# Fitting a minibinder to a greasy patch on an ENTH domain

How do you cover an exposed, mostly hydrophobic surface without leaving gaps or burying unpaired polar groups? That is the problem on this ENTH domain-containing protein from Euteleostomi, where a largely helical site mixes aromatic and aliphatic side chains with a histidine and accessible backbone groups. The binder is a 78-residue minibinder with three helices.

Target sequence: MSGQTLTDRIAAAQYQLTGSDMARAVCKATTHEVMAPKKKHLEYLVSATNTTNVNIPQMADTLFERATNASWVVVFKALVTTHHMCVHGNEAMTCLHSSDGTDDT

Starting binder: MKKKLRMLKPLIKIFLKAAKKQMGKEFYEPLAKPWLKILEEMEEVLKMPGEAEEEIMELLDKIDKAIEISFEIMKKMQ

This is the structural model for those sequences.
């Protein structure tokens, strides 16, 4: 219950910053560094999928955009990040929760 | 659940294509082996009727293990 109240506050702030902060977390999780994505970035992204105001389709698009990078390290880390979201994230990673309106009536 | 596989499958293919092009053969072959098997299993699960929830959960676990193997190989490339 307290998590719901915190989520509402985070969602409001992130709605103002989603295009910048969420994309930054994806970029920081998918750097050229040969190491696992840092847990703080993965935890941020998982938490974001649990908020109702986060643009989940935009997050997925950003992950695929990172996967078009020429460096296999960046592509691999995008795969690792996506897998983490599939395992730990909300079912929002399914695109069924798109807010596009009549996308799949 | 199958949507998770449809999201992961192209990423795995893109990863292997980039790795094959950029890694030495001695590193790529052991790296690619678990991933290619995972791709085969993904194709089979996607053909199954229904959502195949248990099979997908098993694949997600196999992917987790393949990720660990991949990081171990990446460490050897240093």
């Amino acid at each position: 219950m307290s998590g719901q109240t915190l989520t509402d506050r985070i969602a409001a702030a992130q709605y103002q910053l989603t295009g910048s902060d969420m994309a930054r977390a994806v970029c920081k999780a998918t750097t050229h560094e040969v190491m696992a994505p840092k847990k703080k970035h993965l935890e941020y992204l998982v938490s974001a999928t649990n908020t109702t105001n986060v643009n989940i389709p935009q997050m997925a698009d950003t992950l695929f955009e990172r996967a078009t990078n020429a460096s296999w390290v960046v592509v691999f880390k995008a795969l690792v990040t996506t897998h983490h979201m599939c395992v730990h994230g909300n079912e929002a990673m399914t695109c069924l929760h798109s807010s596009d309106g009549t996308d799949d009536t | 659940m199958k949507k998770k596989l449809r999201m992961l499958k192209p990423l795995i293919k893109i990863f292997l294509k980039a790795a094959k092009k950029q890694m030495g053969k001695e590193f790529y072959e052991p790296l690619a082996k678990p991933w290619l098997k995972i791709l085969e299993e993904m194709e089979e699960v996607l053909k199954m009727p229904g959502e195949a929830e248990e099979e997908i959960m098993e694949l997600l676990d196999k992917i987790d293990k393949a990720i660990e193997i991949s990081f171990e190989i990446m460490k050897k490339m240093q």

Every structure and binding outcome here is computed, and none is measured. Each mutant is made from the best design so far and compared with it.

## 1. F71Q

The binder's Phe71, on helix 3, rests against the target's Met35, Ala36, Phe76 and Val80. Glutamine here gives a predicted loss. It keeps only Phe76, probably because a polar amide cannot replace a broad ring on this nonpolar patch.

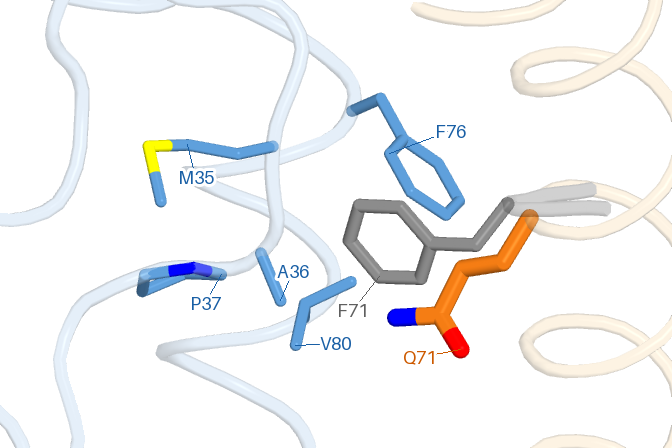
F71Q beside target Met35, Ala36, Phe76 and Val80, with the old side chain gray, the new one orange and target residues blue. These views use one predicted model apiece and draw its polar contacts as dashes; some don't hold up in repeat predictions, and the text doesn't count them.

## 2. L11T

Leu11, on binder helix 1, touches the target's Phe64, Leu79 and Thr82. With threonine, predicted binding is essentially unchanged, and leucine stays. Thr11 reaches only Leu79, so the other contacts appear dispensable.

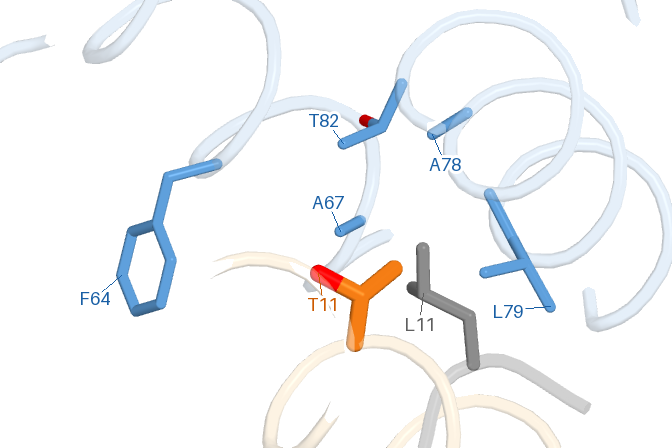
L11T with target Phe64, Leu79 and Thr82.

## 3. L8M

The binder's Leu8, also on helix 1, lies against target Thr82, His83 and Cys86. Methionine makes no real difference to predicted binding and is not kept. It gives up Thr82 but retains the other two, as suits a similarly sized hydrophobic residue.

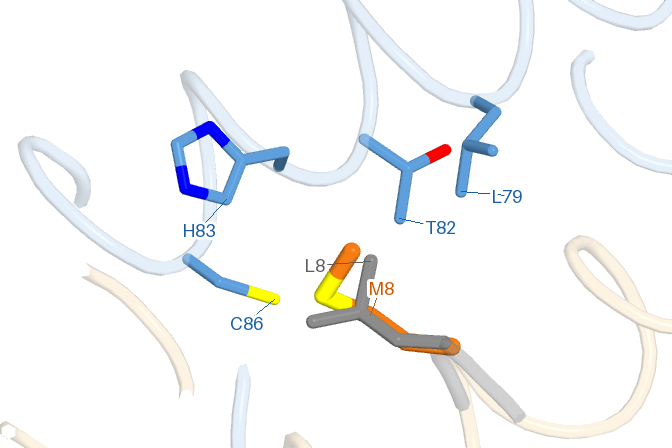
L8M with target Thr82, His83 and Cys86.

## 4. K3S

Near the start of helix 1, the binder's Lys3 leans on target Thr94. Serine is predicted to bind better, and this becomes the best design so far. Ser3 hydrogen-bonds to the Thr94 backbone, which may be worth more than contact from a long, flexible lysine.

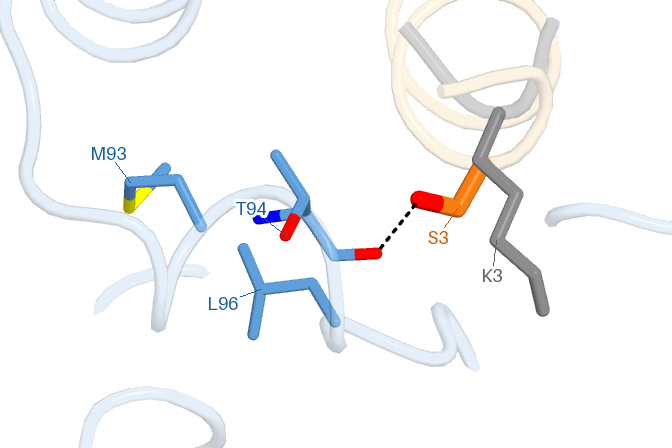
K3S near target Met93 and Thr94.

## 5. P10E and D64T

Binder Pro10, on helix 1, contacts target Phe64, while binder Asp64, on helix 3, contacts target His83. Together the mutations are predicted to destabilize the complex. Glu10 still meets Phe64 and Thr64 hydrogen-bonds to His83, but binder Phe15 loses target Trp72. A charge beside the Phe64 ring may be costly, though neither mutation is tested alone.

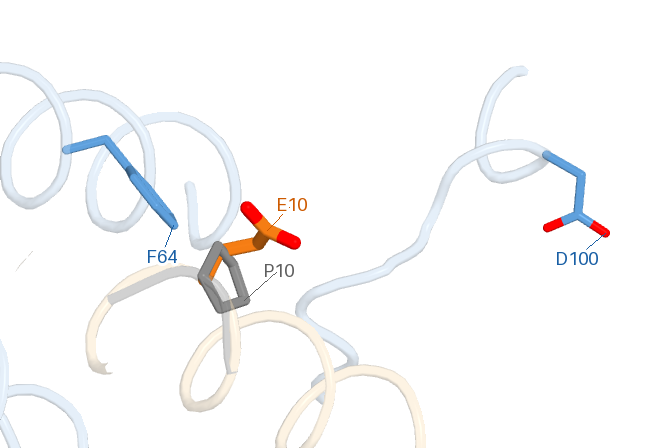
P10E near target Phe64 and Asp100.

## 6. S3M and F71I

Binder Ser3 bonds to the target's Thr94 backbone, and Phe71 covers target Met35, Ala36, Phe76 and Val80. Replacing both brings a large predicted loss. Met3 trades the hydrogen bond for contact with target His97, and Ile71 keeps only Phe76. Both may contribute, and Ile71's shrunken footprint suggests that hydrophobicity alone cannot replace the ring.

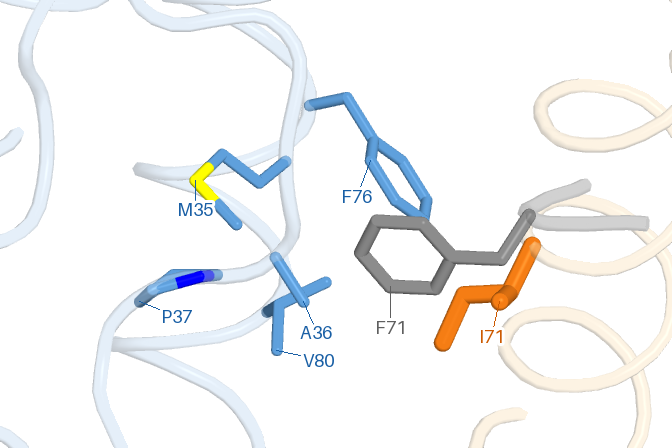
F71I with target Met35, Ala36, Phe76 and Val80.

## 7. L31M

Leu31, on binder helix 2, has no consistent contact with the target. The methionine mutant is predicted to bind about equally, so leucine remains. Met31 only grazes target Trp72, apparently too little to matter.

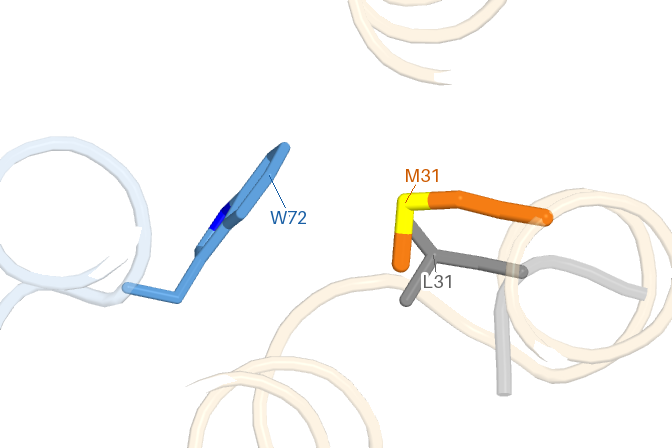
L31M beside target Trp72.

## 8. A19I and D64L

Binder Ala19, on helix 1, just brushes target Trp72, and Asp64 sits against target His83. This pair is predicted to bind worse. Ile19 now presses on Trp72 and Leu64 keeps His83, but binder Phe15 loses Trp72 and binder Met74 loses target Val34. The bulkier isoleucine may be displacing its neighbors.

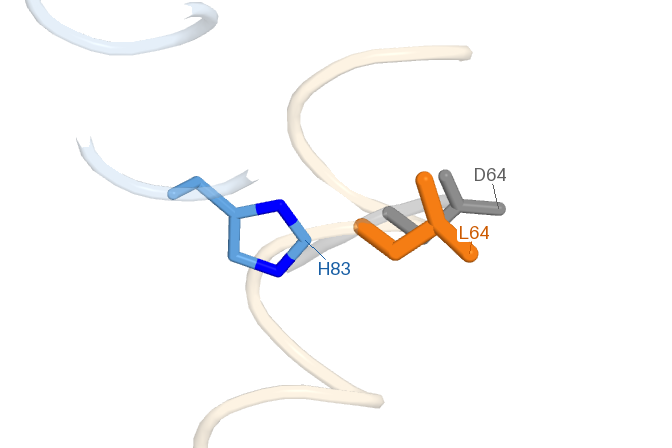
D64L beside target His83.

## 9. M23V and S70G

Met23, in the binder loop after helix 1, touches target Trp72, and Ser70, on helix 3, touches target Phe76. The result is a predicted gain, and both mutations carry forward. Val23 retains Trp72, while Gly70 hardly reaches Phe76. Binder Leu31, Trp35 and Met74 gain contacts with target Trp72, Phe76 and Val73, respectively. Smaller residues may let the surfaces settle closer, though the credit cannot be divided.

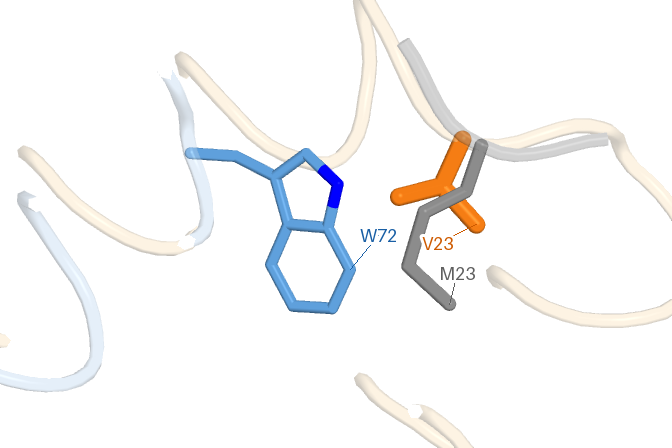
M23V beside target Trp72.

## 10. Q78D

The binder's last residue, Gln78, lies against Val34 in a target loop. Aspartate is predicted to destabilize the complex. It makes no lasting contact, perhaps because a short, charged side chain is a poor partner for valine.

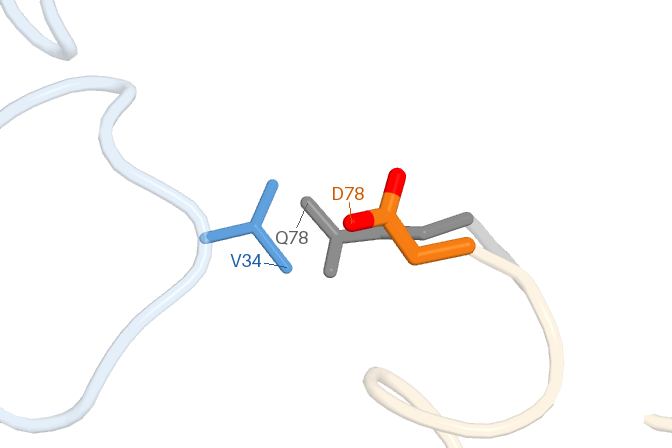
Q78D near target Val34.

## 11. W35F and D64Q

Binder Trp35, on helix 2, spans target Phe76 and Leu79, while Asp64 meets target His83. Changing both produces a predicted loss. Phe35 and Gln64 keep the same partners, so the contacts do not explain it.

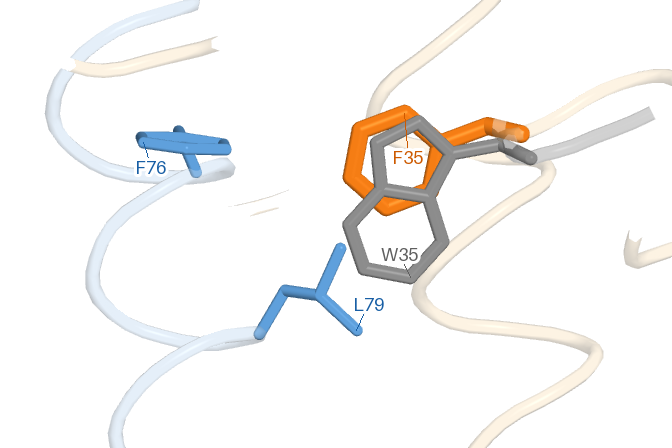
W35F with target Phe76 and Leu79.

## 12. L60T and D64L

On helix 3, binder Leu60 touches target Val87 and hydrogen-bonds through its backbone to His83, which Asp64 also contacts. Predicted binding holds level, and neither mutation is kept. Thr60 only skims His83 and Val87, while Leu64 stays on His83. Unless the effects cancel, this corner is tolerant, which points toward A19I as the trouble in mutant 8.

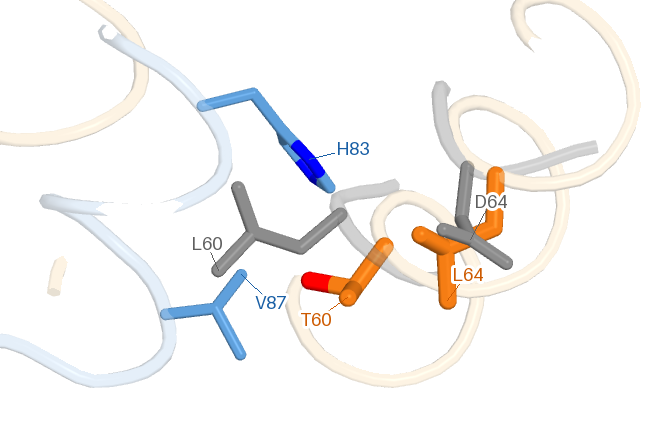
L60T and D64L with target His83 and Val87.

## 13. Q78R

Arginine now replaces binder Gln78, the neighbor of target Val34. This mutant is predicted to bind worse. Arg78 finds no stable partner, so length and positive charge do not seem to preserve the contact.

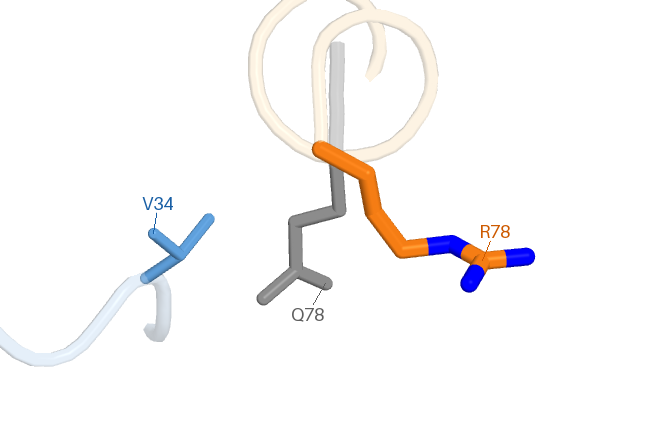
Q78R near target Val34.

## 14. R6N and Q78A

Binder Arg6, on helix 1, has no regular target partner, whereas Gln78 touches target Val34. The pair gives a predicted loss. Neither new residue holds a contact. Every replacement of Gln78 has now given up Val34, making that the likelier cause, although R6N is not tested separately.

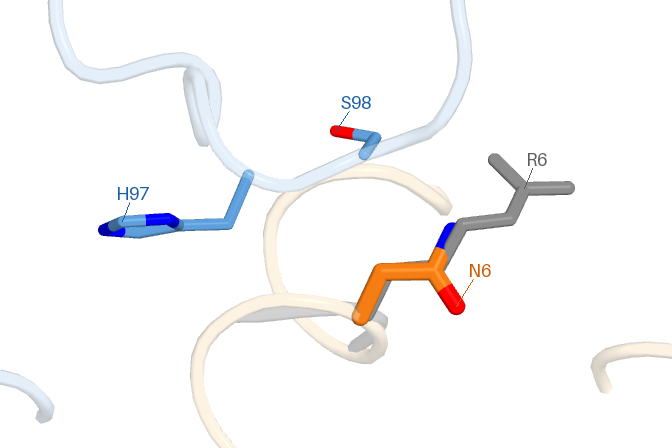
R6N near target His97 and Ser98.

## 15. L11Q and G70Y

Binder Leu11 contacts target Phe64, Leu79 and Thr82, while Gly70 scarcely meets target Phe76. These mutations are predicted to destabilize the complex. Gln11 touches target Ala67 and hydrogen-bonds to Thr82, and Tyr70 reaches Trp72 and Phe76. However, binder Met7 and Pro10 lose Phe64, and Phe71 loses target Val80. Tyrosine may wedge the surfaces apart, or the amide may fit poorly where the smaller threonine is tolerated.

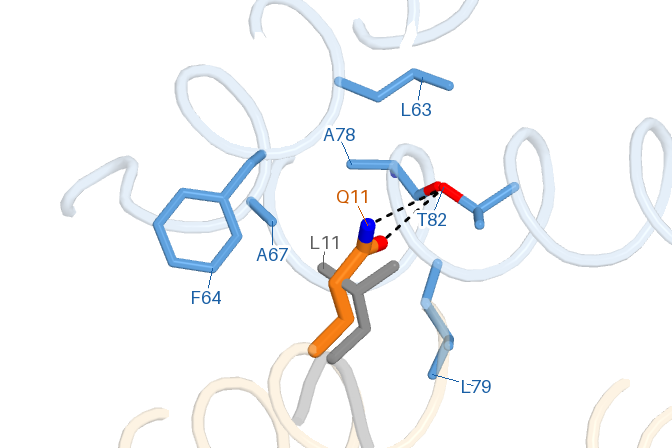
L11Q with target Phe64, Ala67, Leu79 and Thr82.

## 16. I14L and I67S

Binder Ile14, on helix 1, contacts target Val75, and Ile67, on helix 3, contacts target Val80 and His83. The double mutant is predicted to bind better and becomes the best design so far. Leu14 switches to target Ala67, while Ser67 only brushes Phe76 and Val80. Leucine's shape and helix preference could help, as could reduced crowding at 67, but their effects are not separated.

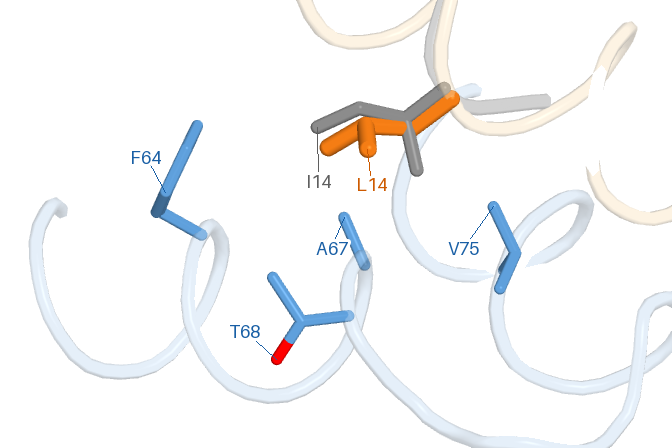
I14L with target Ala67 and Val75.

## 17. A18K and V23M

Binder Ala18, on helix 1, and Val23, in the following loop, both touch target Trp72. Enlarging them brings a predicted loss. Both keep Trp72, and Lys18 hydrogen-bonds to the target's Asn69 backbone, but binder Leu14 loses target Ala67. Extra bulk around the tryptophan may shift helix 1.

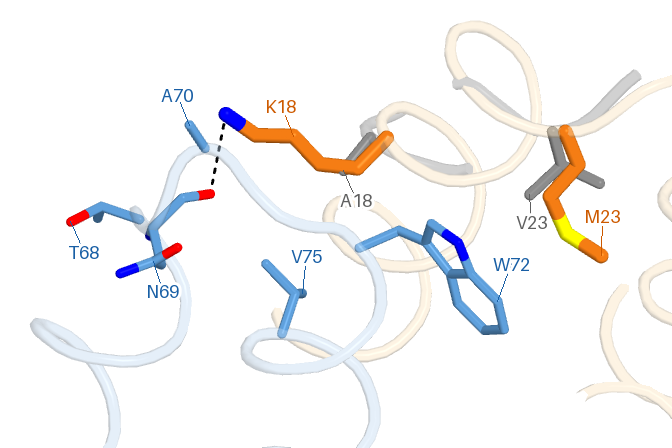
A18K and V23M around target Asn69 and Trp72.

## 18. F15V and D64N

Binder Phe15, on helix 1, touches target Trp72, Phe76 and Leu79, and Asp64 touches target His83. Predicted binding stays about the same, so neither mutation is adopted. Val15 exchanges Trp72 for target Val75, and Asn64 keeps His83. Binder Ala19 picks up Trp72, possibly compensating for the missing ring.

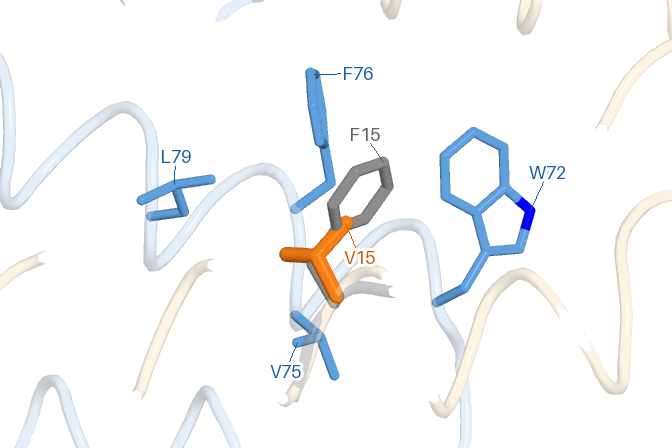
F15V with target Trp72, Val75, Phe76 and Leu79.

## The final design

The best overall is mutant 16, carrying K3S, I14L, M23V, I67S and S70G. It is predicted to bind far better than the starting design, with a confidently modelled interface.

Final binder: MKSKLRMLKPLIKLFLKAAKKQVGKEFYEPLAKPWLKILEEMEEVLKMPGEAEEEIMELLDKIDKASEIGFEIMKKMQ

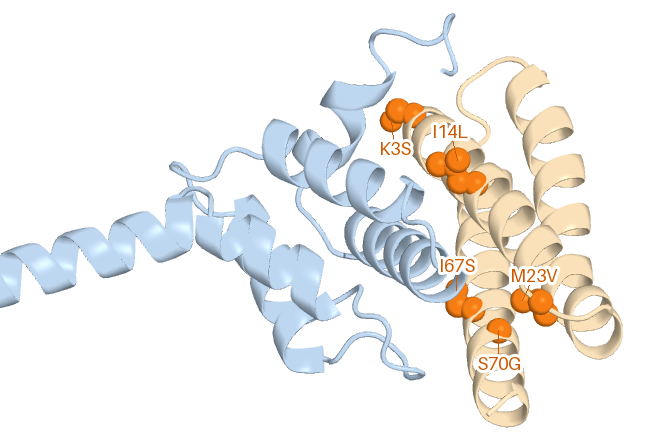
The final complex, with the target pale blue, the binder pale orange and side chains that differ from the start as orange spheres.

## What this target wants

The predictions favor a hydrophobic face centered on target Trp72, Phe76 and Leu79. Keep a broad aromatic at binder position 71, where phenylalanine bridges Phe76, Val80 and the target's Met35–Pro37 loop. Keep Gln78 against target Val34, and preferably Trp35 over Phe76 and Leu79. Around Trp72, binder Ala18, Ala19 and Val23 are best left compact, alongside Met74, Met77 and Gln22, which hydrogen-bonds to the target backbone.

Leucine at binder position 14 and small residues at 67 and 70 are favored, on evidence from paired mutations. Serine is preferred at 3, although its hydrogen bond does not persist in the final model, where neighboring Lys4 bonds to the target's Cys86 backbone. Binder positions 8, 11, 15, 60 and 64 contact the target but tolerate some substitutions.

Avoid shrinking Phe71, replacing Gln78 or adding bulk around the target's Trp72 and Phe76. A new hydrogen bond is no guarantee either, since several mutants that gain one while losing nonpolar contacts are predicted to bind worse.